# Tuning a minibinder against an enoyl-CoA hydratase/isomerase family protein

The starting design is a 64-residue minibinder that sits against an enoyl-CoA hydratase/isomerase family protein from Sphingomonadaceae. All structures and binding effects described here come from computation, and none from experiment.

Target sequence: MDMMTTNADVLTIKEGQGGRLRLNRPKALHSLNRQMVRDMASALLEWRDDPEVRIILIDHAEGRGFCAGGDVVDIANSVDGADAAARAFFFDEYRLNHLEYTYPKPGVAFMDGITMGGGVGIALPCRYRVATERTVLAMPETTIGIFPDVGGGRYLSRLRGGWRNSWR

Starting binder: MLTLLELLKELVEFAKENKDDEDREIAKFVYKIIVEYAKKNNGESDDSDDEFEEEIEKFKKLIQ

The binder's N-terminal loop makes backbone hydrogen bonds with target Arg129 and Ala131, and its first helix rests on target Phe110 and Val130. Its second helix crosses the target's strands, with hydrophobic side chains near target Ile55, Leu57 and Phe110 and charged ones near target Glu15, Arg20, Arg54 and Asp112.

Each mutant is made from the best design so far, the incumbent, and compared with it. Residues belong to the binder unless introduced as the target's.

## L2I/Y37N

Q: Leu2 touches target Tyr128, while Tyr37 hydrogen-bonds to target Asp59 and His60 and lies against target Phe110 and Asp112. Is L2I/Y37N worth making?

A: Probably not; binding is predicted to fall sharply. Ile2 adds target Val130, but Asn37 retains only target Phe110. Losing the ring and its hydrogen bonds is the likelier cause, though the edits are not separated.

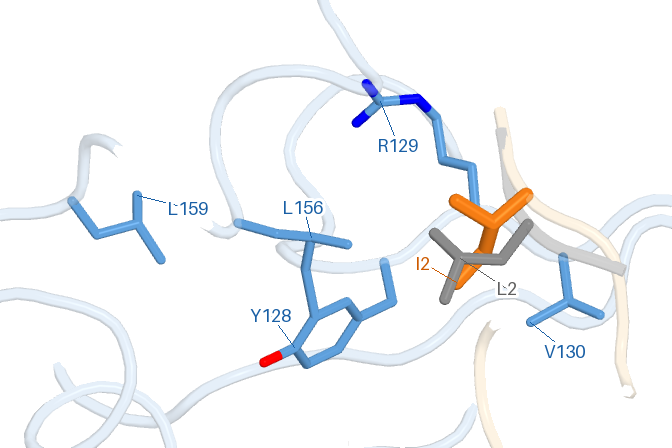
L2I beside target Tyr128, Arg129 and Val130, with the old side chain gray, the new one orange and target residues blue. In every panel, a dashed line is a polar contact in that particular model; the description keeps to bonds found in a majority of the models.

## E10S/F14K/D23Q/K32M

Q: Glu10 grazes target Trp163, Phe14 rests on target Trp167, Asp23 brushes target Arg54, and Lys32 pairs with target Glu15. How is binding affected by E10S/F14K/D23Q/K32M?

A: Very negatively, by prediction. No reliable binding position emerges. Giving up an aromatic contact and a salt bridge together may be too costly.

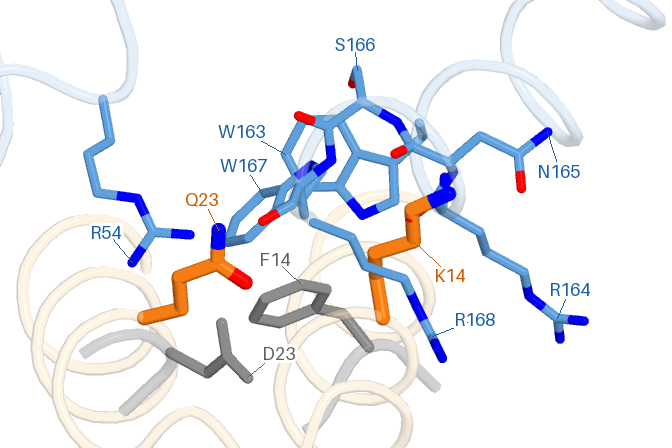
D23Q and F14K, overlaid on the earlier pose, near target Arg54, Trp163 and Trp167.

## F29K/K32N

Q: Phe29 covers target Glu15, Gly16, Gly18, Ile55 and Leu57, beside Lys32's salt bridge. What is the net effect of F29K/K32N?

A: A large predicted loss, with the binder's placement left uncertain. Glycines leave room for a flat ring to approach the backbone, a role that flexible, charged lysine probably fills badly.

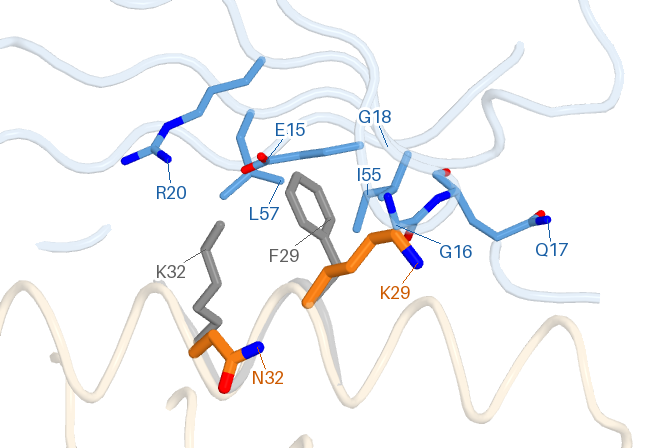
F29K and K32N, overlaid on the earlier pose, near target Glu15, Gly16, Gly18 and Leu57.

## F29H/E36W

Q: Phe29 lies over the target's glycine patch, and Glu36 pairs with target Arg20. Is F29H/E36W worth trying?

A: Probably not; a steep drop in binding is expected. Again the complex cannot be modelled with confidence. Histidine is smaller and more polar than phenylalanine, and tryptophan cannot form a salt bridge, so either edit could be responsible.

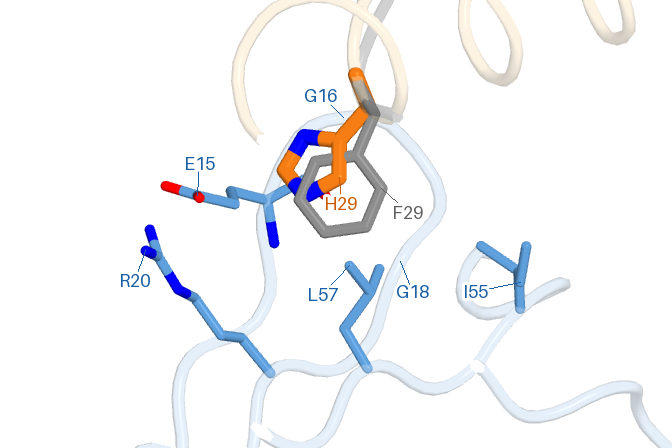
F29H, overlaid on the earlier pose, near target Gly16, Gly18, Ile55 and Leu57.

## L2A/I33A

Q: Leu2 meets target Tyr128, and Ile33 sits against target Arg20, Leu57 and Phe110. How does L2A/I33A affect binding?

A: Negatively, and by a wide predicted margin. The mutant finds no dependable pose, plausibly because two alanines leave hydrophobic surface uncovered at separate sites.

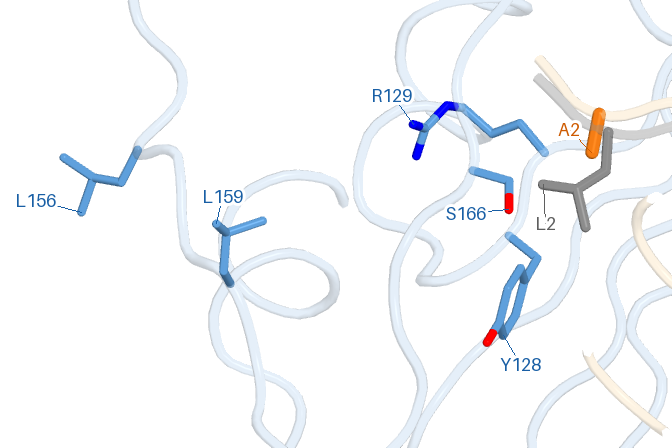
L2A near target Tyr128 and Arg129.

## L11I

Q: Leu11 only skims target Trp163 and Trp167. What is the net effect of L11I?

A: A large net loss in predicted binding. Ile11 makes firmer contact with target Trp163, so the contacts do not explain the result.

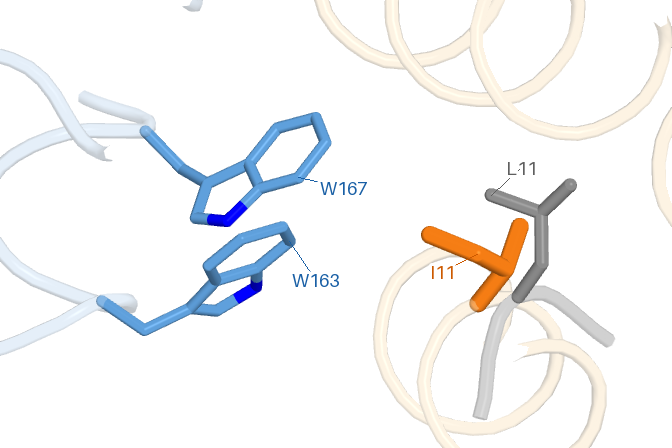
L11I beside target Trp163 and Trp167.

## L7F/F14W/F29Y/Y37N

Q: Leu7 touches target Phe110, Val130 and Trp163, Phe14 touches target Trp167, Phe29 covers the glycine patch, and Tyr37 bonds to target Asp59 and His60. Is L7F/F14W/F29Y/Y37N worthwhile?

A: Probably not; binding is predicted to fall. Phe7 reaches target Val108 and Tyr128, and Tyr29 hydrogen-bonds to target Glu15 but leaves target Ile55. Trp14 holds no lasting contact, and Asn37 again keeps only target Phe110. The losses apparently outweigh the additions.

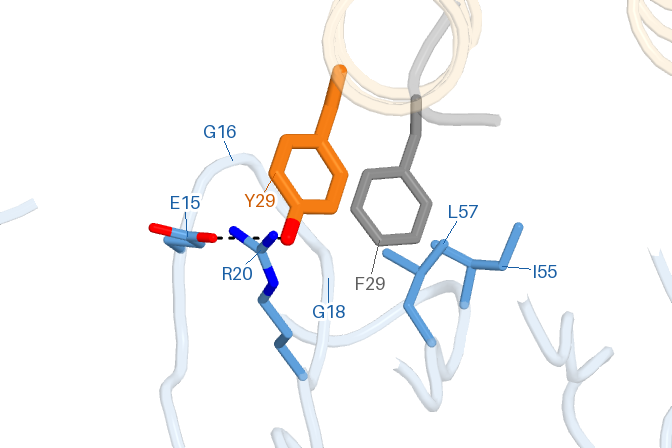
F29Y among target Glu15, Gly16, Gly18 and Leu57.

## L11Y

Q: Leu11 sits at the fringe of target Trp163 and Trp167. How is binding affected by L11Y?

A: Very negatively, in the model. Tyr11 reaches target Tyr128, but Ile33 loses target Arg20 and Ile34 loses target Phe110. The ring may disturb how the helices sit, although similar contact losses need not be harmful in themselves.

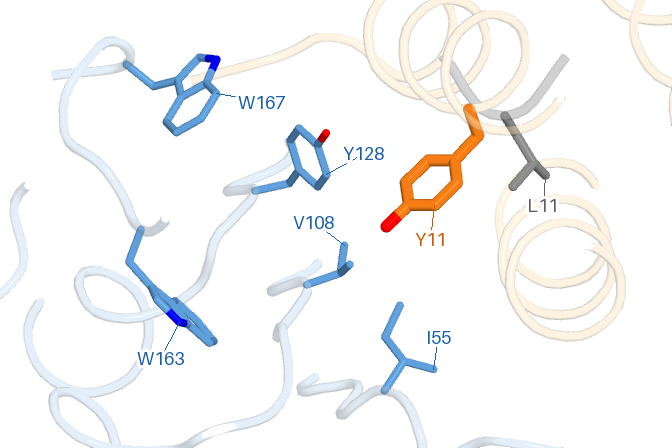
L11Y near target Tyr128, Trp163 and Trp167.

## I26L

Q: Ile26 leans on target Arg54 and Trp167. What is the net effect of I26L?

A: A net gain in predicted binding, and this mutant becomes the incumbent. Leu26 keeps target Arg54 and trades target Trp167 for Gln17 and Ile55. Leucine branches farther from the backbone, which probably fits this spot better. The gain comes even though Lys32's salt bridge and those same Ile33 and Ile34 contacts lapse.

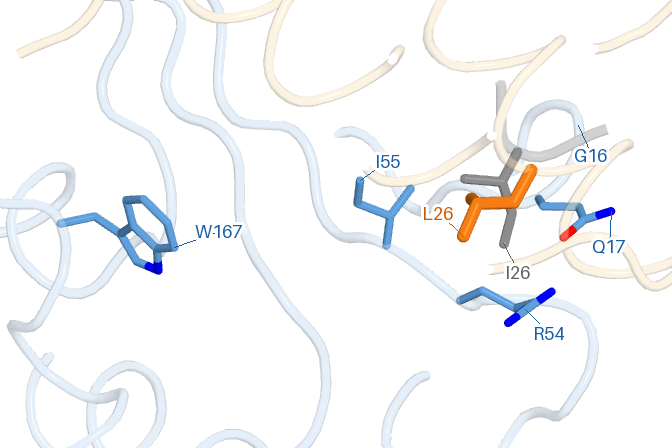
I26L among target Gln17, Arg54, Ile55 and Trp167.

## E10D

Q: In the incumbent, Glu10 lies against target Tyr128. Is E10D worth making?

A: Probably not; weaker binding is expected. Asp10 leaves the ring and merely grazes target Arg164. The charge is unchanged, which suggests that glutamate's extra length matters.

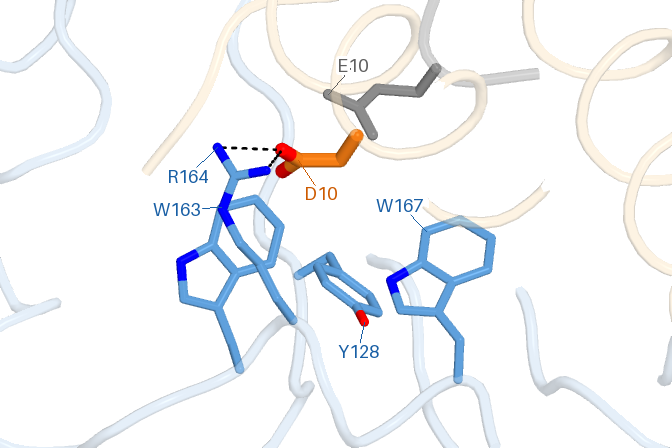
E10D near target Tyr128 and Arg164.

## L2I/E22K/K40R/S48D

Q: Leu2 touches target Tyr128, Glu22 has a backbone hydrogen bond with target Arg54, Lys40 pairs with target Asp112, and Ser48 has no regular partner. How is binding affected by L2I/E22K/K40R/S48D?

A: Positively, by prediction, and all four edits pass into the new incumbent. Ile2 adds target Val130. Lys22 meets target Gln17 and forms a salt bridge with target Glu52. Arg40 keeps the pairing with target Asp112, hydrogen-bonds to target His60 and touches target Glu62, while Asp48 stays clear. Any of these new contacts could contribute.

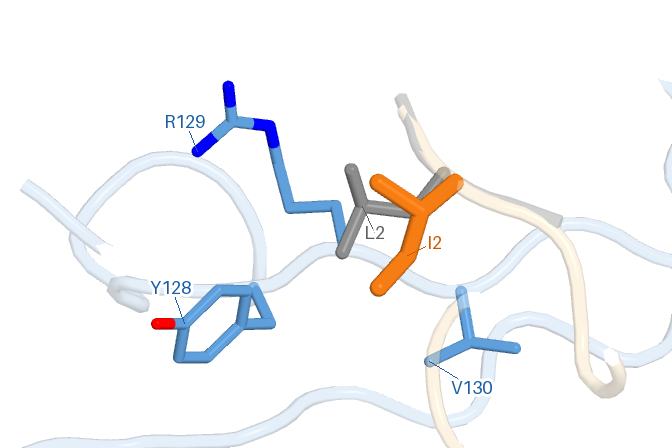
L2I beside target Tyr128, Arg129 and Val130.

## I2R

Q: Ile2 rests on target Tyr128 and Val130. What is the net effect of I2R?

A: A large predicted loss. Arg2 keeps the backbone hydrogen bonds and target Tyr128 but gives up target Val130, and Met1 loses target Leu137. A long, charged side chain seems ill suited to this hydrophobic spot.

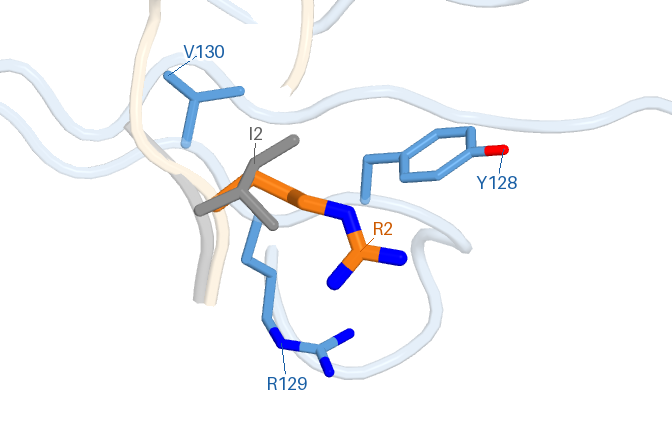
I2R beside target Tyr128, Arg129 and Val130.

## T3V/L11T/K22Q/E36Q

Q: Thr3 brushes target Val130 and Ala131, and Leu11 brushes target Trp167. Lys22 pairs with target Glu52, and Glu36 with target Arg20 and Arg22. Is T3V/L11T/K22Q/E36Q worth trying?

A: Probably not; binding is predicted to fall a long way. Val3 stays peripheral, Thr11 and Gln36 have no stable partners, and Gln22 makes backbone hydrogen bonds with target Gln17 and Arg54. The vanished salt bridges are plausible causes, as is the change at position 11.

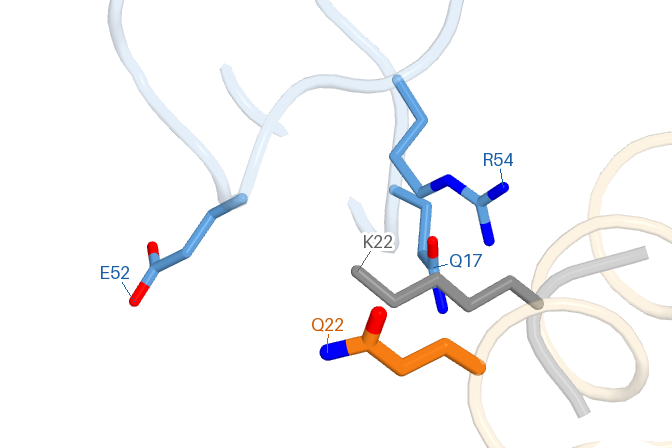
K22Q near target Gln17, Glu52 and Arg54.

## L26F/E36L

Q: Leu26 contacts target Gln17, Arg54 and Ile55, while Glu36 pairs with two target arginines. How does L26F/E36L affect binding?

A: Negatively, the model suggests. Phe26 keeps the same three partners, whereas Leu36 makes no persistent contact. That points toward the missing acid, though the ring's bulk could also count.

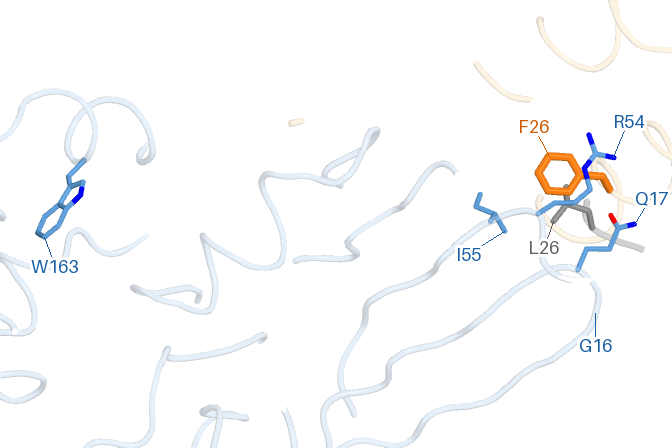
L26F beside target Gln17, Arg54 and Ile55.

## M1Y/E17Q/L26V/I33L

Q: Met1 touches target Met111, Arg129, Ala131 and Leu137, and Glu17 skims target Arg164. Leu26 meets target Gln17, Arg54 and Ile55, and Ile33 meets target Arg20, Leu57 and Phe110. What is the net effect of M1Y/E17Q/L26V/I33L?

A: A net loss in predicted binding. Tyr1 loses target Met111 and Leu137, Leu33 loses target Arg20, the binder's Gln17 makes no regular contact, and Val26 keeps its neighbours. A rigid ring may follow the surface less well than methionine, but no edit is isolated.

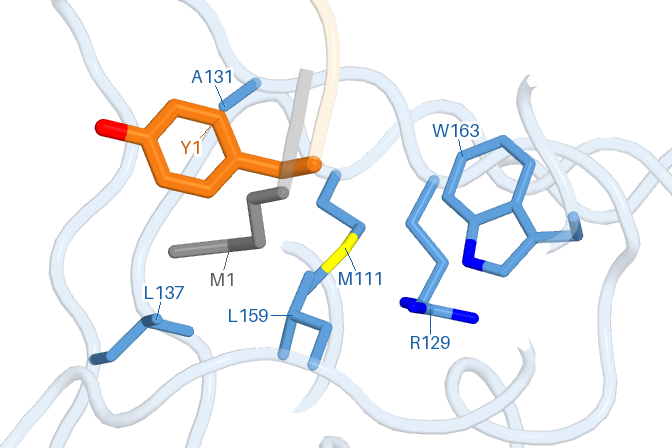
M1Y near target Met111, Arg129, Ala131 and Leu137.

## I2V/L11V/Y37H/R40E

Q: Ile2 touches target Tyr128 and Val130, Leu11 grazes target Trp167, Tyr37 bonds to target Asp59 and His60, and Arg40 pairs with target Asp112. Is I2V/L11V/Y37H/R40E worth making?

A: Not for binding; little change is expected, and the incumbent stays. Val2 keeps its contacts and Val11 has no steady ones. His37 covers the same surface as tyrosine and hydrogen-bonds to target Asp59 and Asp112. Glu40 pairs with target Arg134 instead. The target offers both charges here, which may explain why the reversal is tolerated.

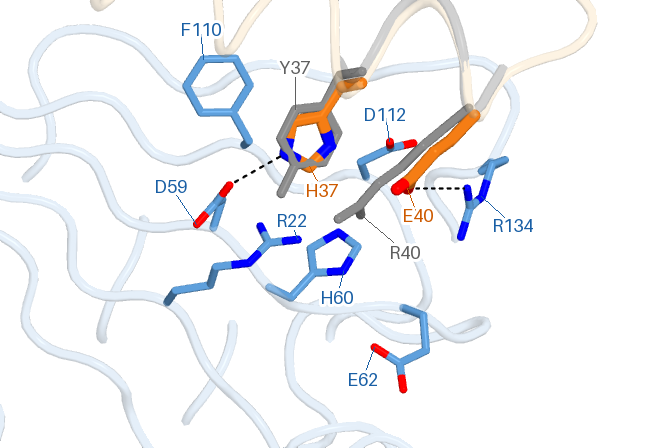
Y37H and R40E among target Asp59, His60, Phe110, Asp112 and Arg134.

## I33V/S45E

Q: Ile33 sits on target Arg20, Leu57 and Phe110, while Ser45 lies in a loop with no lasting target contact. How is binding affected by I33V/S45E?

A: Positively, by prediction, and both edits join the incumbent. Val33 keeps all three partners and Glu45 gains none, so the contacts leave the gain unexplained. Perhaps the smaller side chain lets the helix settle more comfortably.

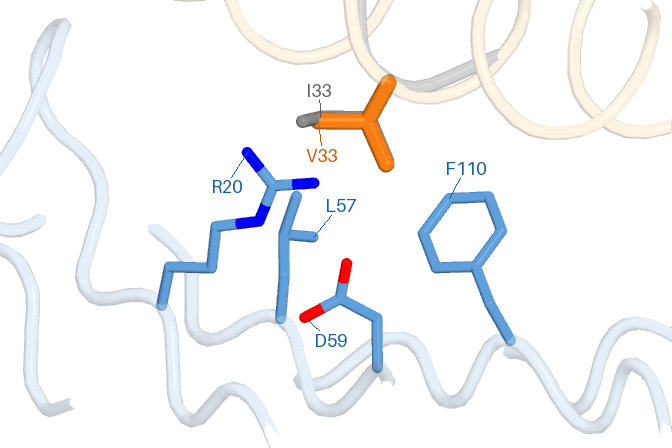
I33V beside target Arg20, Leu57 and Phe110.

## M1L/L7A/E10S/L26G

Q: Met1 reaches target Met111 and Leu137, Leu7 touches target Phe110 and Tyr128, Glu10 also touches that tyrosine, and Leu26 meets target Gln17, Arg54 and Ile55. What is the net effect of M1L/L7A/E10S/L26G?

A: A large net loss is predicted. Leu1 misses target Leu137, and Ala7, Ser10 and Gly26 make only glancing contact. Shorter side chains probably leave gaps, and glycine may also loosen the helix.

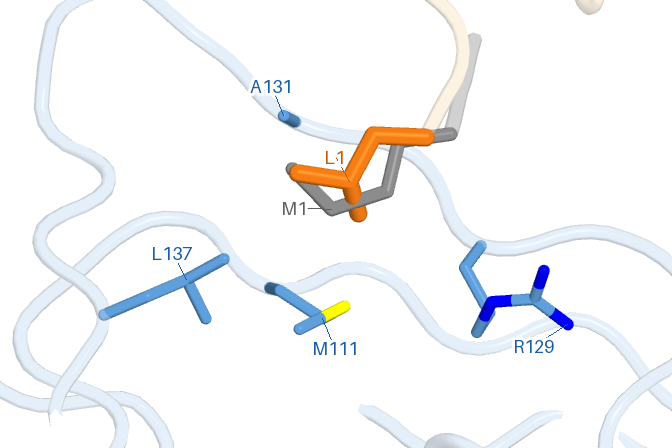
M1L near target Met111, Arg129, Ala131 and Leu137.

## The final design

The best design carries L2I/E22K/I26L/I33V/K40R/S45E/S48D. It is predicted to bind far better than the start, with a confidently modelled interface.

Final binder: MITLLELLKELVEFAKENKDDKDRELAKFVYKVIVEYAKRNNGEEDDDDDEFEEEIEKFKKLIQ

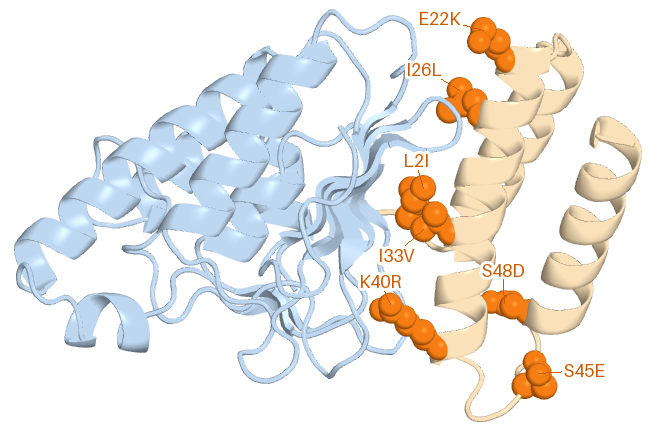
The final complex, with the target pale blue, the binder pale orange and side chains that differ from the start as orange spheres.

## What this target wants

The predictions favor hydrophobic coverage of the target's strands. At the N-terminus, that means Met1 and a branched aliphatic residue at position 2, whose backbone bonds to target Arg129 and Ala131. Leu4 and Leu7 cover target Phe110, and Glu10 reaches target Tyr128. Along the second helix, the favored set is Leu26 by target Ile55, Phe29 over the glycines, and Val33 on target Leu57 and Phe110.

Polar contacts surround this core. Position 37 appears to need a hydrogen-bonding ring, tyrosine or perhaps histidine, beside target Asp59. Glu36 suits target Arg20 and Arg22, Lys32 suits target Glu15, and position 40 seems to accept either charge.

Single edits argue against arginine at position 2, aspartate at 10, and isoleucine or tyrosine at 11, despite that position's slight contact. Combined edits suggest, less firmly, avoiding asparagine at 37, polar replacements for Phe29, loss of the acid at 36, and trimming the hydrophobic core to alanine or glycine.